Side-chain changes in a minibinder modelled against an OsmC-like protein

The target is an OsmC-like protein from Hydrogenothermaceae, or possibly one domain of it: MLAPVKEEKRTVSLSLEDEKWLSKALNAEEIKDIDISDMKVKATDLMLMALGYCFGITIQAYTNHKGYKIEDVKIEVIGEKHPKENRYERLSINVSFKSDLTEEQITRVMEIGKRGCTVGNTLEKGAIIEKKYIG

The starting design is a minibinder of 92 residues: GSPQEIYEKPSPYLSPEARELLRELINHVMNSDDKEEGYKKLRELARLLKKEGKKYKKVDEMLEVLFLVIHSGGRVTEKMLNEILSAAKQMN

Predicted structure:
Amino acid sequence: MLAPVKEEKRTVSLSLEDEKWLSKALNAEEIKDIDISDMKVKATDLMLMALGYCFGITIQAYTNHKGYKIEDVKIEVIGEKHPKENRYERLSINVSFKSDLTEEQITRVMEIGKRGCTVGNTLEKGAIIEKKYIG
Amino acid sequence: GSPQEIYEKPSPYLSPEARELLRELINHVMNSDDKEEGYKKLRELARLLKKEGKKYKKVDEMLEVLFLVIHSGGRVTEKMLNEILSAAKQMN
Repeated sequence: MLAPVKEEKRTVSLSLEDEKWLSKALNAEEIKDIDISDMKVKATDLMLMALGYCFGITIQAYTNHKGYKIEDVKIEVIGEKHPKENRYERLSINVSFKSDLTEEQITRVMEIGKRGCTVGNTLEKGAIIEKKYIG
Repeated sequence: GSPQEIYEKPSPYLSPEARELLRELINHVMNSDDKEEGYKKLRELARLLKKEGKKYKKVDEMLEVLFLVIHSGGRVTEKMLNEILSAAKQMN
């Protein structure tokens, strides 16, 4: 008997209502309308935030799991645009925190952050983007 | 790769107790989104392997791979499978 395959799909919905871009994460524990246009940032800034957040929660989960004590975690994400194409060509994630970890332990934390970061893996390898008008 | 392969391929090289804990971990990953319970089971496996004297670098790396499997909700690459199998063979 084959084991069941767990389906993993997450959906985000956006709608334009009264000149506001409202966003919902449909798989979140609590579904709320977020006025994403009220953030007054670029869409590319949201991408950089997603990358930094993804990396950050990965290292947070790992350090919590290992019992590593880290404080004052700060993450800077920098996007550098391609000189001729409408895209970023380089994304950098700079991490700092206070800890008593050895250099080897810090290296493992950063490697886990890299391997466990779905957003980073998706950006680095590329995904198929399909566009369809449905009404 | 599936989480089931992480149990099936290395299990002949594990102690009966380690095999059972790994089975429970993989079943949890396949049937639940509760990552914290998954990490708890992983720590139980880590404690058992330490008690069995399995303190090799490859064992630590295997435990890191299992963390990544739990964190991702059960996604498994061929590299992850090979890392786990290599570690299990060393423990035999």

The site is mostly helical. The target offers nonpolar and aromatic surface at Ala61, Tyr62 and Ile112, hydrogen-bonding groups at Thr58 and His65, and positive charge at Lys66, Arg108 and Arg115. The binder meets it chiefly with Glu64, Phe67, Leu68 and His71 of helix 4, supported by helices 3 and 5, while helix 2 and the following loop reach the target's N-terminal segment. Every verdict on binding comes from a computed assessment of a modelled structure, and nothing is measured. Each candidate is compared with the best design so far, called the parent sequence, and all changes are made in the binder.

The first candidate is p.Phe67Gln + p.His71Ser, both in helix 4. Phe67 lies against target Ala61, Tyr62, His65 and Ile112, while His71 hydrogen-bonds to target Thr58 and touches Gly116. Predicted affinity falls steeply, and the complex cannot be modelled reliably. Removing two rings probably strips much of the central contact, although their effects cannot be separated here.

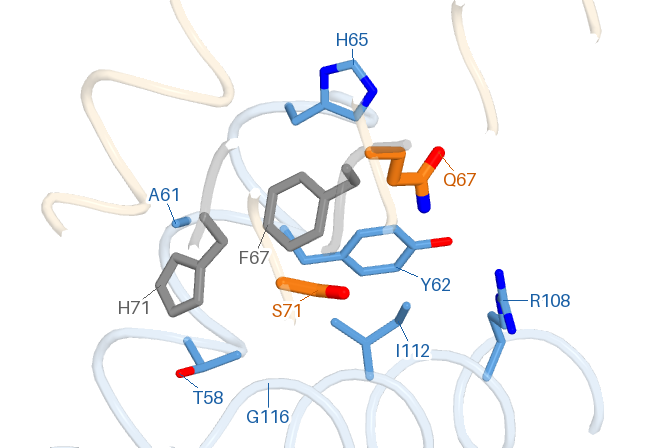
The changes p.Phe67Gln + p.His71Ser near target Thr58, Tyr62, His65 and Ile112, with old side chains in gray, new ones in orange and target residues in blue. Here and below, any dashes link polar atoms that lie close in one sampled model; the text follows the consensus of the predictions, so the two can differ.

In p.Met30Trp + p.Glu64Tyr, one change replaces a helix 2 methionine resting on target Pro4. The other replaces a helix 4 glutamate that, on the target, hydrogen-bonds to Tyr62, touches Ile112 and forms a salt bridge with Arg108. The candidate scores far below the parent sequence and has no dependable placement. Lost negative charge or added bulk at either position could be responsible.

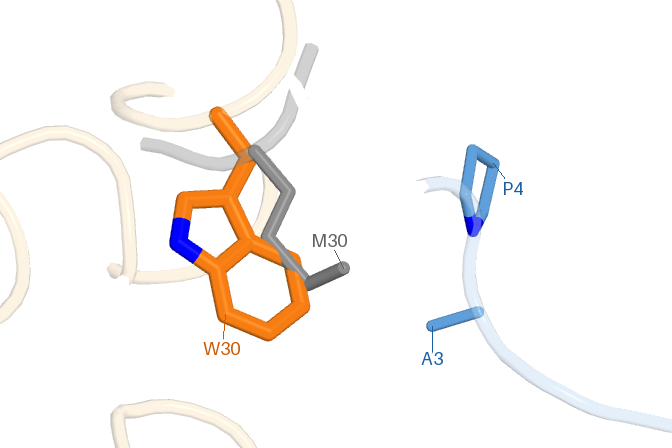
The change p.Met30Trp, laid onto the earlier design's pose, beside target Ala3 and Pro4.

Taken alone, p.His71Gln alters the helix 4 residue that meets target Thr58 and Gly116. Predicted binding is much weaker, and the binder's position becomes uncertain. Glutamine can also form hydrogen bonds, so polarity appears insufficient. The flat, rigid imidazole probably both aims the bond to Thr58 and fits the surface left open by the glycine.

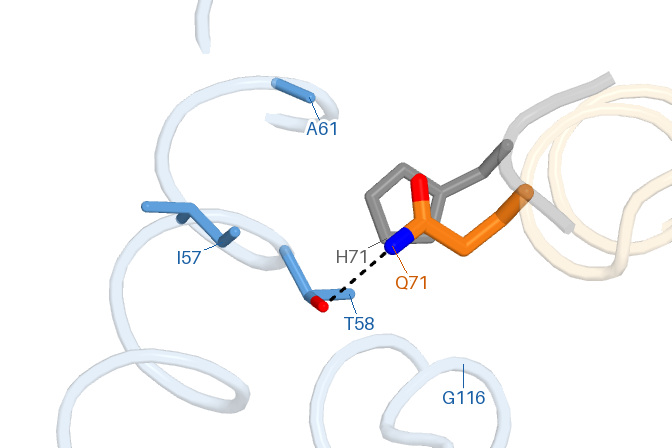
The change p.His71Gln with target Ile57, Thr58, Ala61 and Gly116.

In helix 3, p.Arg43Lys replaces an arginine that leans on target His65 and hydrogen-bonds to it. The result is a predicted loss. Lysine keeps the charge and still touches His65, but the hydrogen bond is gone, suggesting that the placement of the polar group matters beyond its charge.

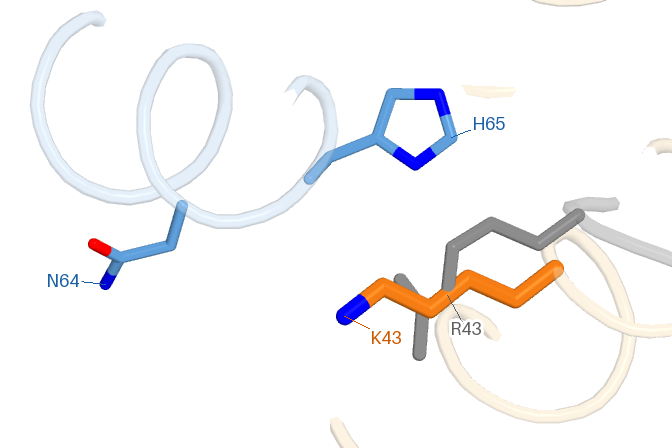
The change p.Arg43Lys beside target Asn64 and His65.

The candidate p.Phe67Val changes only the helix 4 ring that contacts target Ala61, Tyr62, His65 and Ile112. Predicted affinity falls sharply, and no trustworthy arrangement of the two chains emerges. Valine is hydrophobic but probably too short to span this patch, and its branching near the backbone is also less suited to a helix.

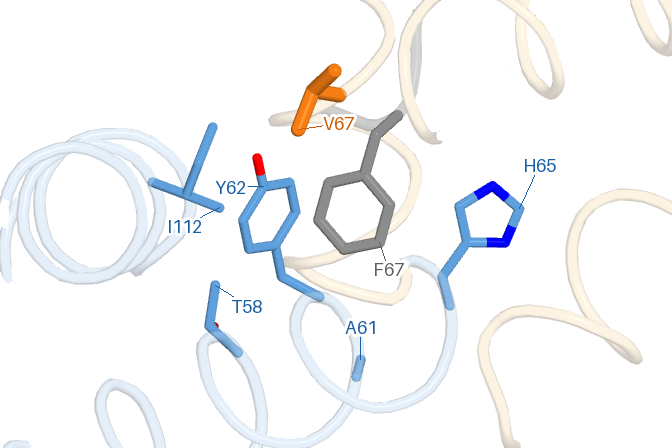
The change p.Phe67Val among target Thr58, Ala61, Tyr62, His65 and Ile112.

Two helix 4 changes come together in p.Tyr56Ala + p.Glu64Asp. Tyr56 has no consistent partner on the target, whereas Glu64 engages target Tyr62, Arg108 and Ile112. Predicted affinity rises, and this candidate becomes the parent sequence. Asp64 keeps those partners, lies against Arg108 and adds a salt bridge to target Lys66. Elsewhere, binder His71 gains a hydrogen bond to the backbone of target Gly116, and binder Asp33 loses its salt bridge to target Lys6. The shorter acid may sit better between two positive side chains, but a contribution from Ala56 cannot be excluded.

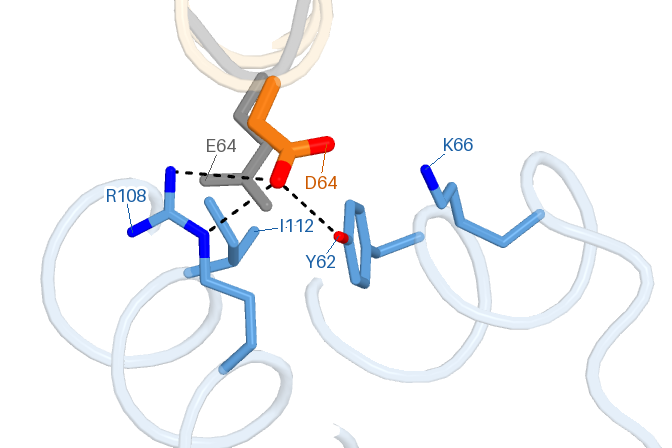
The change p.Glu64Asp with target Tyr62, Lys66, Arg108 and Ile112.

One turn along helix 4, p.Leu68Phe replaces a leucine lying against target Ile112 and Arg115. A large predicted loss follows. The ring keeps both contacts and reaches target Gly116, while binder Tyr39 meets target Ala61 and binder Asp33 regains its salt bridge. However, binder Asp64 loses its bridge to target Lys66 and its close fit against Arg108, and binder Arg43 loses its hydrogen bond to target His65. The extra bulk seems to disturb polar contacts elsewhere in the site.

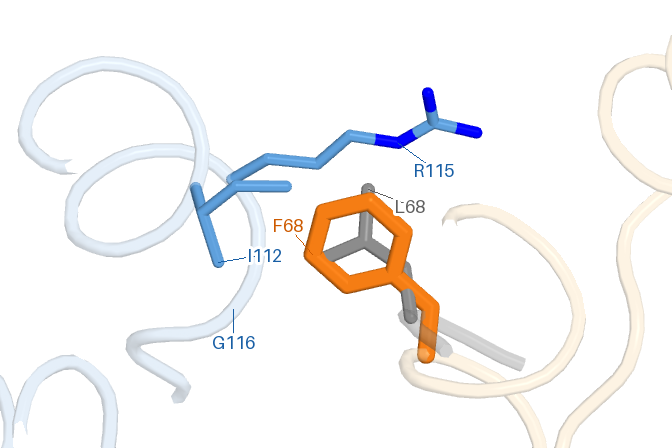
The change p.Leu68Phe beside target Ile112, Arg115 and Gly116.

In helix 1, p.Pro3Leu replaces a proline that only grazes target Leu2. Predicted binding is essentially unchanged, and the change is not kept. Leu3 finds no lasting contact, consistent with a peripheral position. Binder Lys79 is no longer close to the like charge of target Arg115, without evident benefit.

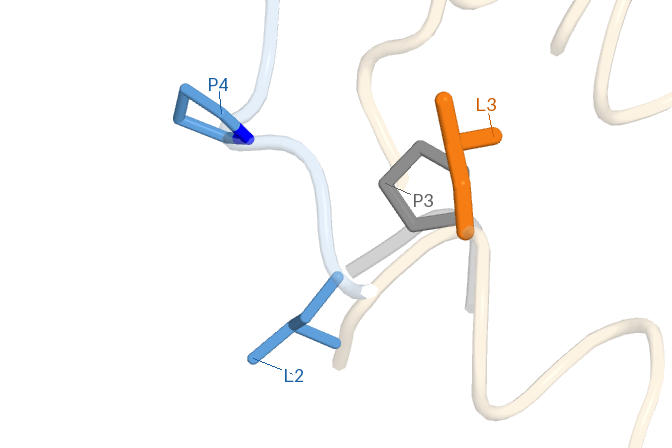
The change p.Pro3Leu near target Leu2 and Pro4.

The change p.Val29Ile adds one carbon to a helix 2 residue in marginal contact with target Lys6. It scores level with the parent sequence, which is retained. Ile29 makes no persistent contact, so the added carbon probably buries little target surface.

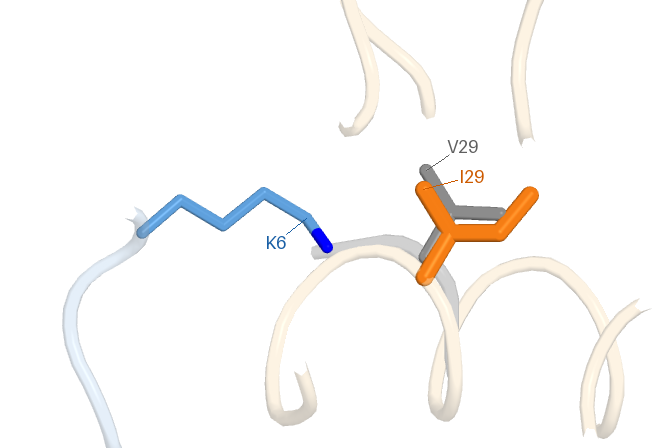
The change p.Val29Ile near target Lys6.

In the loop after helix 2, p.Asp33Ser removes an acid that touches target Lys6, though without a salt bridge in this parent sequence. Predicted affinity holds steady, and Asp33 stays. Serine does not maintain the contact, which suggests that it contributes little.

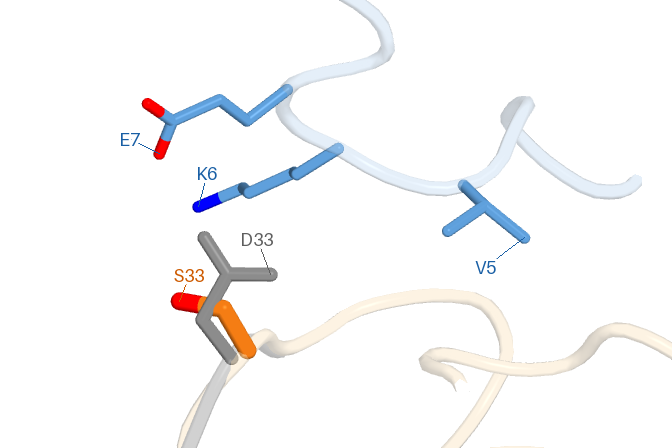
The change p.Asp33Ser beside target Val5, Lys6 and Glu7.

The candidate p.Tyr39Thr replaces a helix 3 ring that rests on target His65. Predicted binding is weaker. Threonine still touches His65, but binder Arg43 loses its hydrogen bond to that residue. A new contact between binder Met30 and target Ala3, and a restored bridge between binder Asp33 and target Lys6, do not compensate. The tyrosine may help to hold its neighbours in position around the histidine.

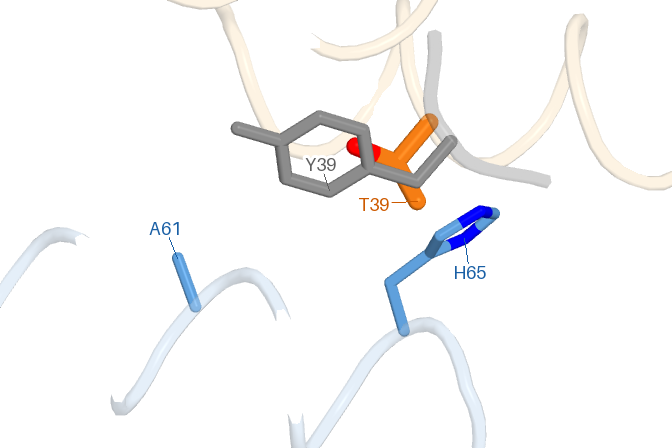
The change p.Tyr39Thr with target Ala61 and His65.

In helix 4, p.Leu63Gln replaces a leucine that has no regular contact with the target. Predicted binding is stronger, and the change joins Ala56 and Asp64 in the parent sequence. Gln63 lies against target His65 and hydrogen-bonds to it, and the salt bridge from binder Asp33 to target Lys6 returns. Since that bridge also returns in weaker-scoring candidates, the likelier cause is the amide, which gives the histidine a polar partner that leucine cannot supply.

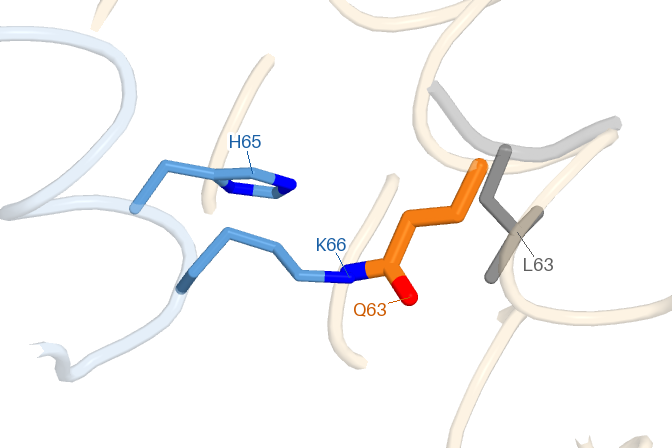
The change p.Leu63Gln beside target His65 and Lys66.

On this new background, p.Val29Ile recurs, with the helix 2 valine still just brushing target Lys6. There is no appreciable predicted gain or loss, and valine is retained. Isoleucine again forms no stable contact, supporting the view that this position lies at the margin of the interface.

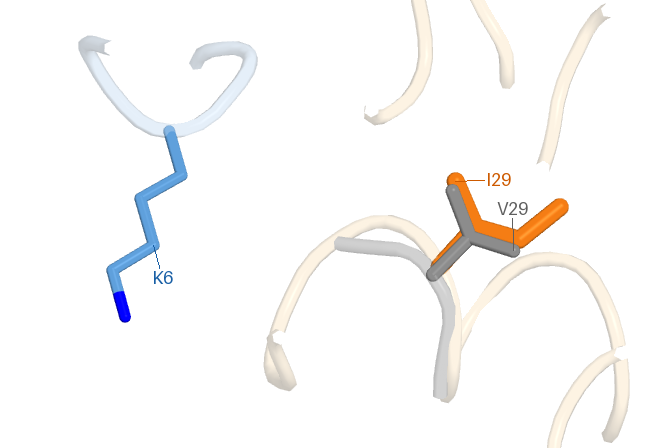
The change p.Val29Ile with target Lys6.

The pair p.Tyr39Ile + p.Phe67Pro alters helices 3 and 4. Both original rings touch target His65, and Phe67 also meets target Ala61, Tyr62 and Ile112. The candidate scores far below the parent sequence, with a model too uncertain for contacts to be assigned. Proline removes the aromatic surface and probably distorts helix 4, but both positions have already proved sensitive, so neither change can take all the blame.

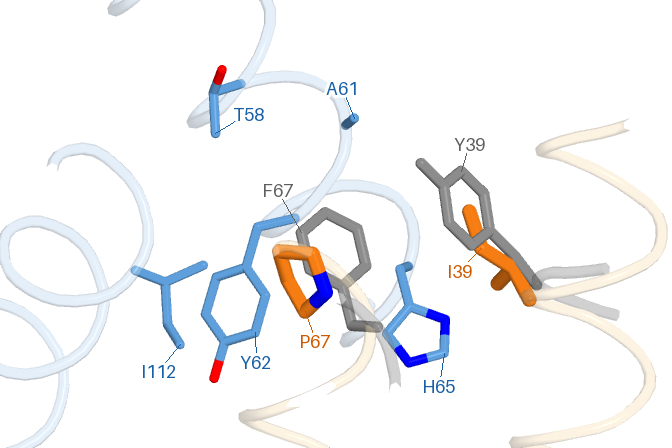
The changes p.Tyr39Ile + p.Phe67Pro, laid onto the earlier design's pose, near target Ala61, Tyr62, His65 and Ile112.

With p.Met30Leu, a branched side chain replaces the helix 2 methionine, which now rests on target Ala3. Predicted affinity is about the same, and the change is not carried forward. Leu30 makes only glancing contact with target Ala3 and Lys6, so a close fit here appears dispensable.

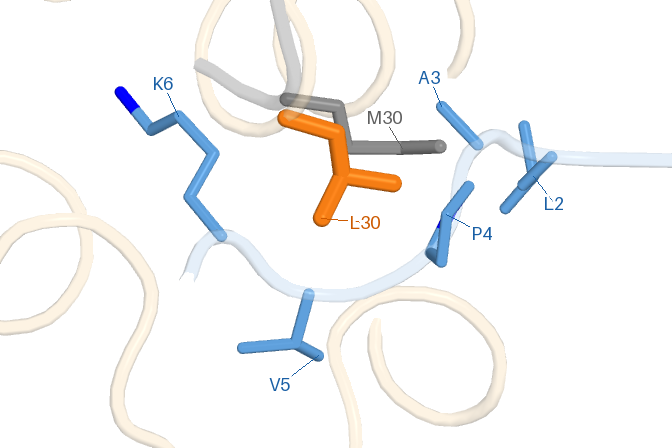
The change p.Met30Leu beside target Leu2 through Lys6.

The change p.Lys57Asp reverses a charge early in helix 4, where lysine has no sustained contact with the target. The candidate scores alongside the parent sequence, which stands. Aspartate is equally unengaged, presumably because it is too far from the target's basic residues to pair with them.

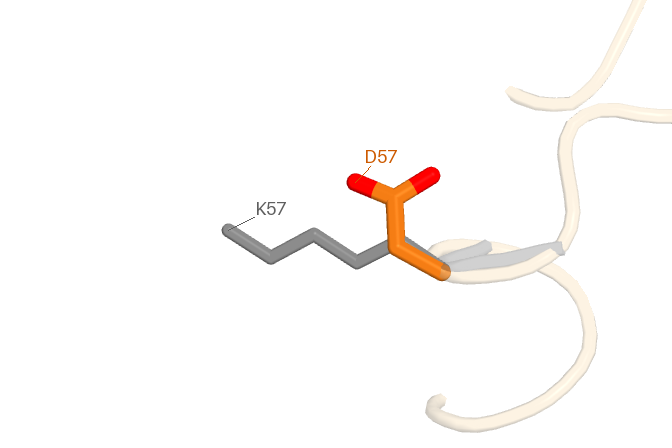
The change p.Lys57Asp, with no target residue close enough to be drawn.

In p.Arg43Gln, a neutral amide replaces the helix 3 arginine that touches and hydrogen-bonds to target His65. Predicted binding is comparable, and arginine is kept. Gln43 stays against His65 and bonds to its backbone, although binder Tyr39 loses contact with that residue. Together with the lysine result, this suggests that a hydrogen bond matters more here than positive charge. The comparison is imperfect, because lysine was tested in an earlier parent sequence.

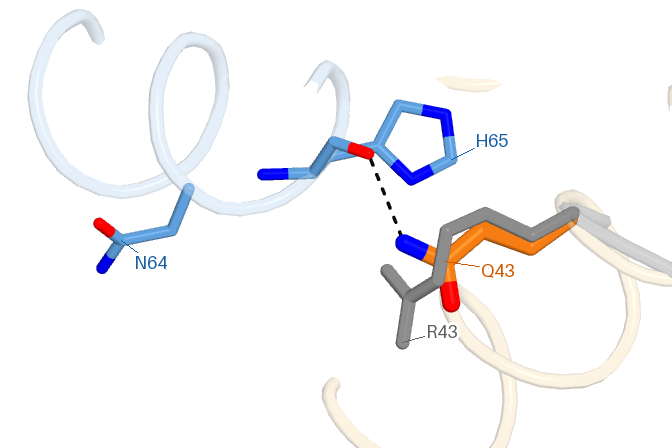
The change p.Arg43Gln beside target Asn64 and His65.

In helix 5, p.Glu83Trp replaces the glutamate that forms a salt bridge with target Arg115. Predicted affinity falls by a wide margin. The binder shifts on the target, Trp83 finds no steady partner, and binder Lys79 is no longer near Arg115. The salt bridge probably anchors this edge of the interface, though the bulk of tryptophan may also contribute to the shift.

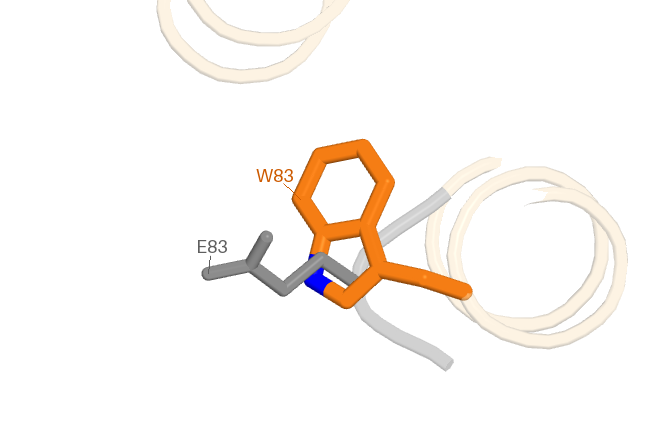
The change p.Glu83Trp, with the old binder laid onto the new pose and no target residue close enough to be drawn.

The candidate p.Asp64Thr + p.Leu68Phe changes two helix 4 residues. Asp64 hydrogen-bonds to target Tyr62 and pairs with target Lys66 and Arg108, while Leu68 contacts target Ile112 and Arg115. The predicted loss is large. Thr64 makes only a hydrogen bond to Arg108, and Phe68 again extends to target Gly116, whose backbone loses its bond with binder His71. Binder Tyr39 trades target His65 for Ala61. Losing both salt bridges is plausibly costly, but p.Leu68Phe alone already gives a large predicted loss, so the share due to threonine is unknown.

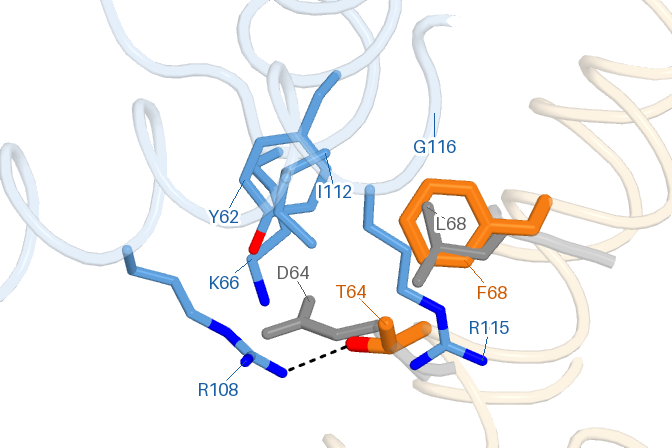
The changes p.Asp64Thr + p.Leu68Phe with target Tyr62, Lys66, Arg108, Ile112, Arg115 and Gly116.

The best design of the series carries p.Tyr56Ala + p.Leu63Gln + p.Glu64Asp, has a confidently modelled interface, and is predicted to bind far more strongly than the start: GSPQEIYEKPSPYLSPEARELLRELINHVMNSDDKEEGYKKLRELARLLKKEGKKAKKVDEMQDVLFLVIHSGGRVTEKMLNEILSAAKQMN

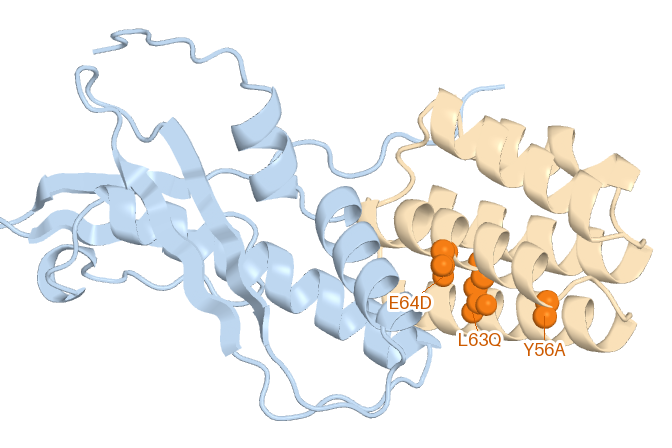
The whole final complex, with the target in pale blue, the binder in pale orange and the side chains that differ from the start as orange spheres.

The predictions favor a binder whose helix 4 carries the interface. It needs phenylalanine at position 67 across target Ala61, Tyr62, His65 and Ile112, histidine at 71 against target Thr58 and Gly116, and a leucine-sized side chain at 68 against target Ile112 and Arg115. Around target His65, they favor glutamine at binder position 63, tyrosine at 39, and a hydrogen-bonding residue at 43, either arginine or glutamine. The target's positive charges are best met by acids, with binder Glu83 facing Arg115 and binder Asp64 between Lys66 and Arg108, although the advantage of aspartate is seen only together with Ala56.

Binder positions 3, 29, 30, 33 and 57 tolerate the single changes tried but yield no predicted gain. The predictions argue against replacing the rings at 39, 67 and 71 with smaller or more flexible side chains, enlarging 68 to phenylalanine, placing lysine at 43, or exchanging the acid at 83 for a bulky aromatic residue. More tentatively, they also disfavor removing the charge at 64 or putting proline within helix 4.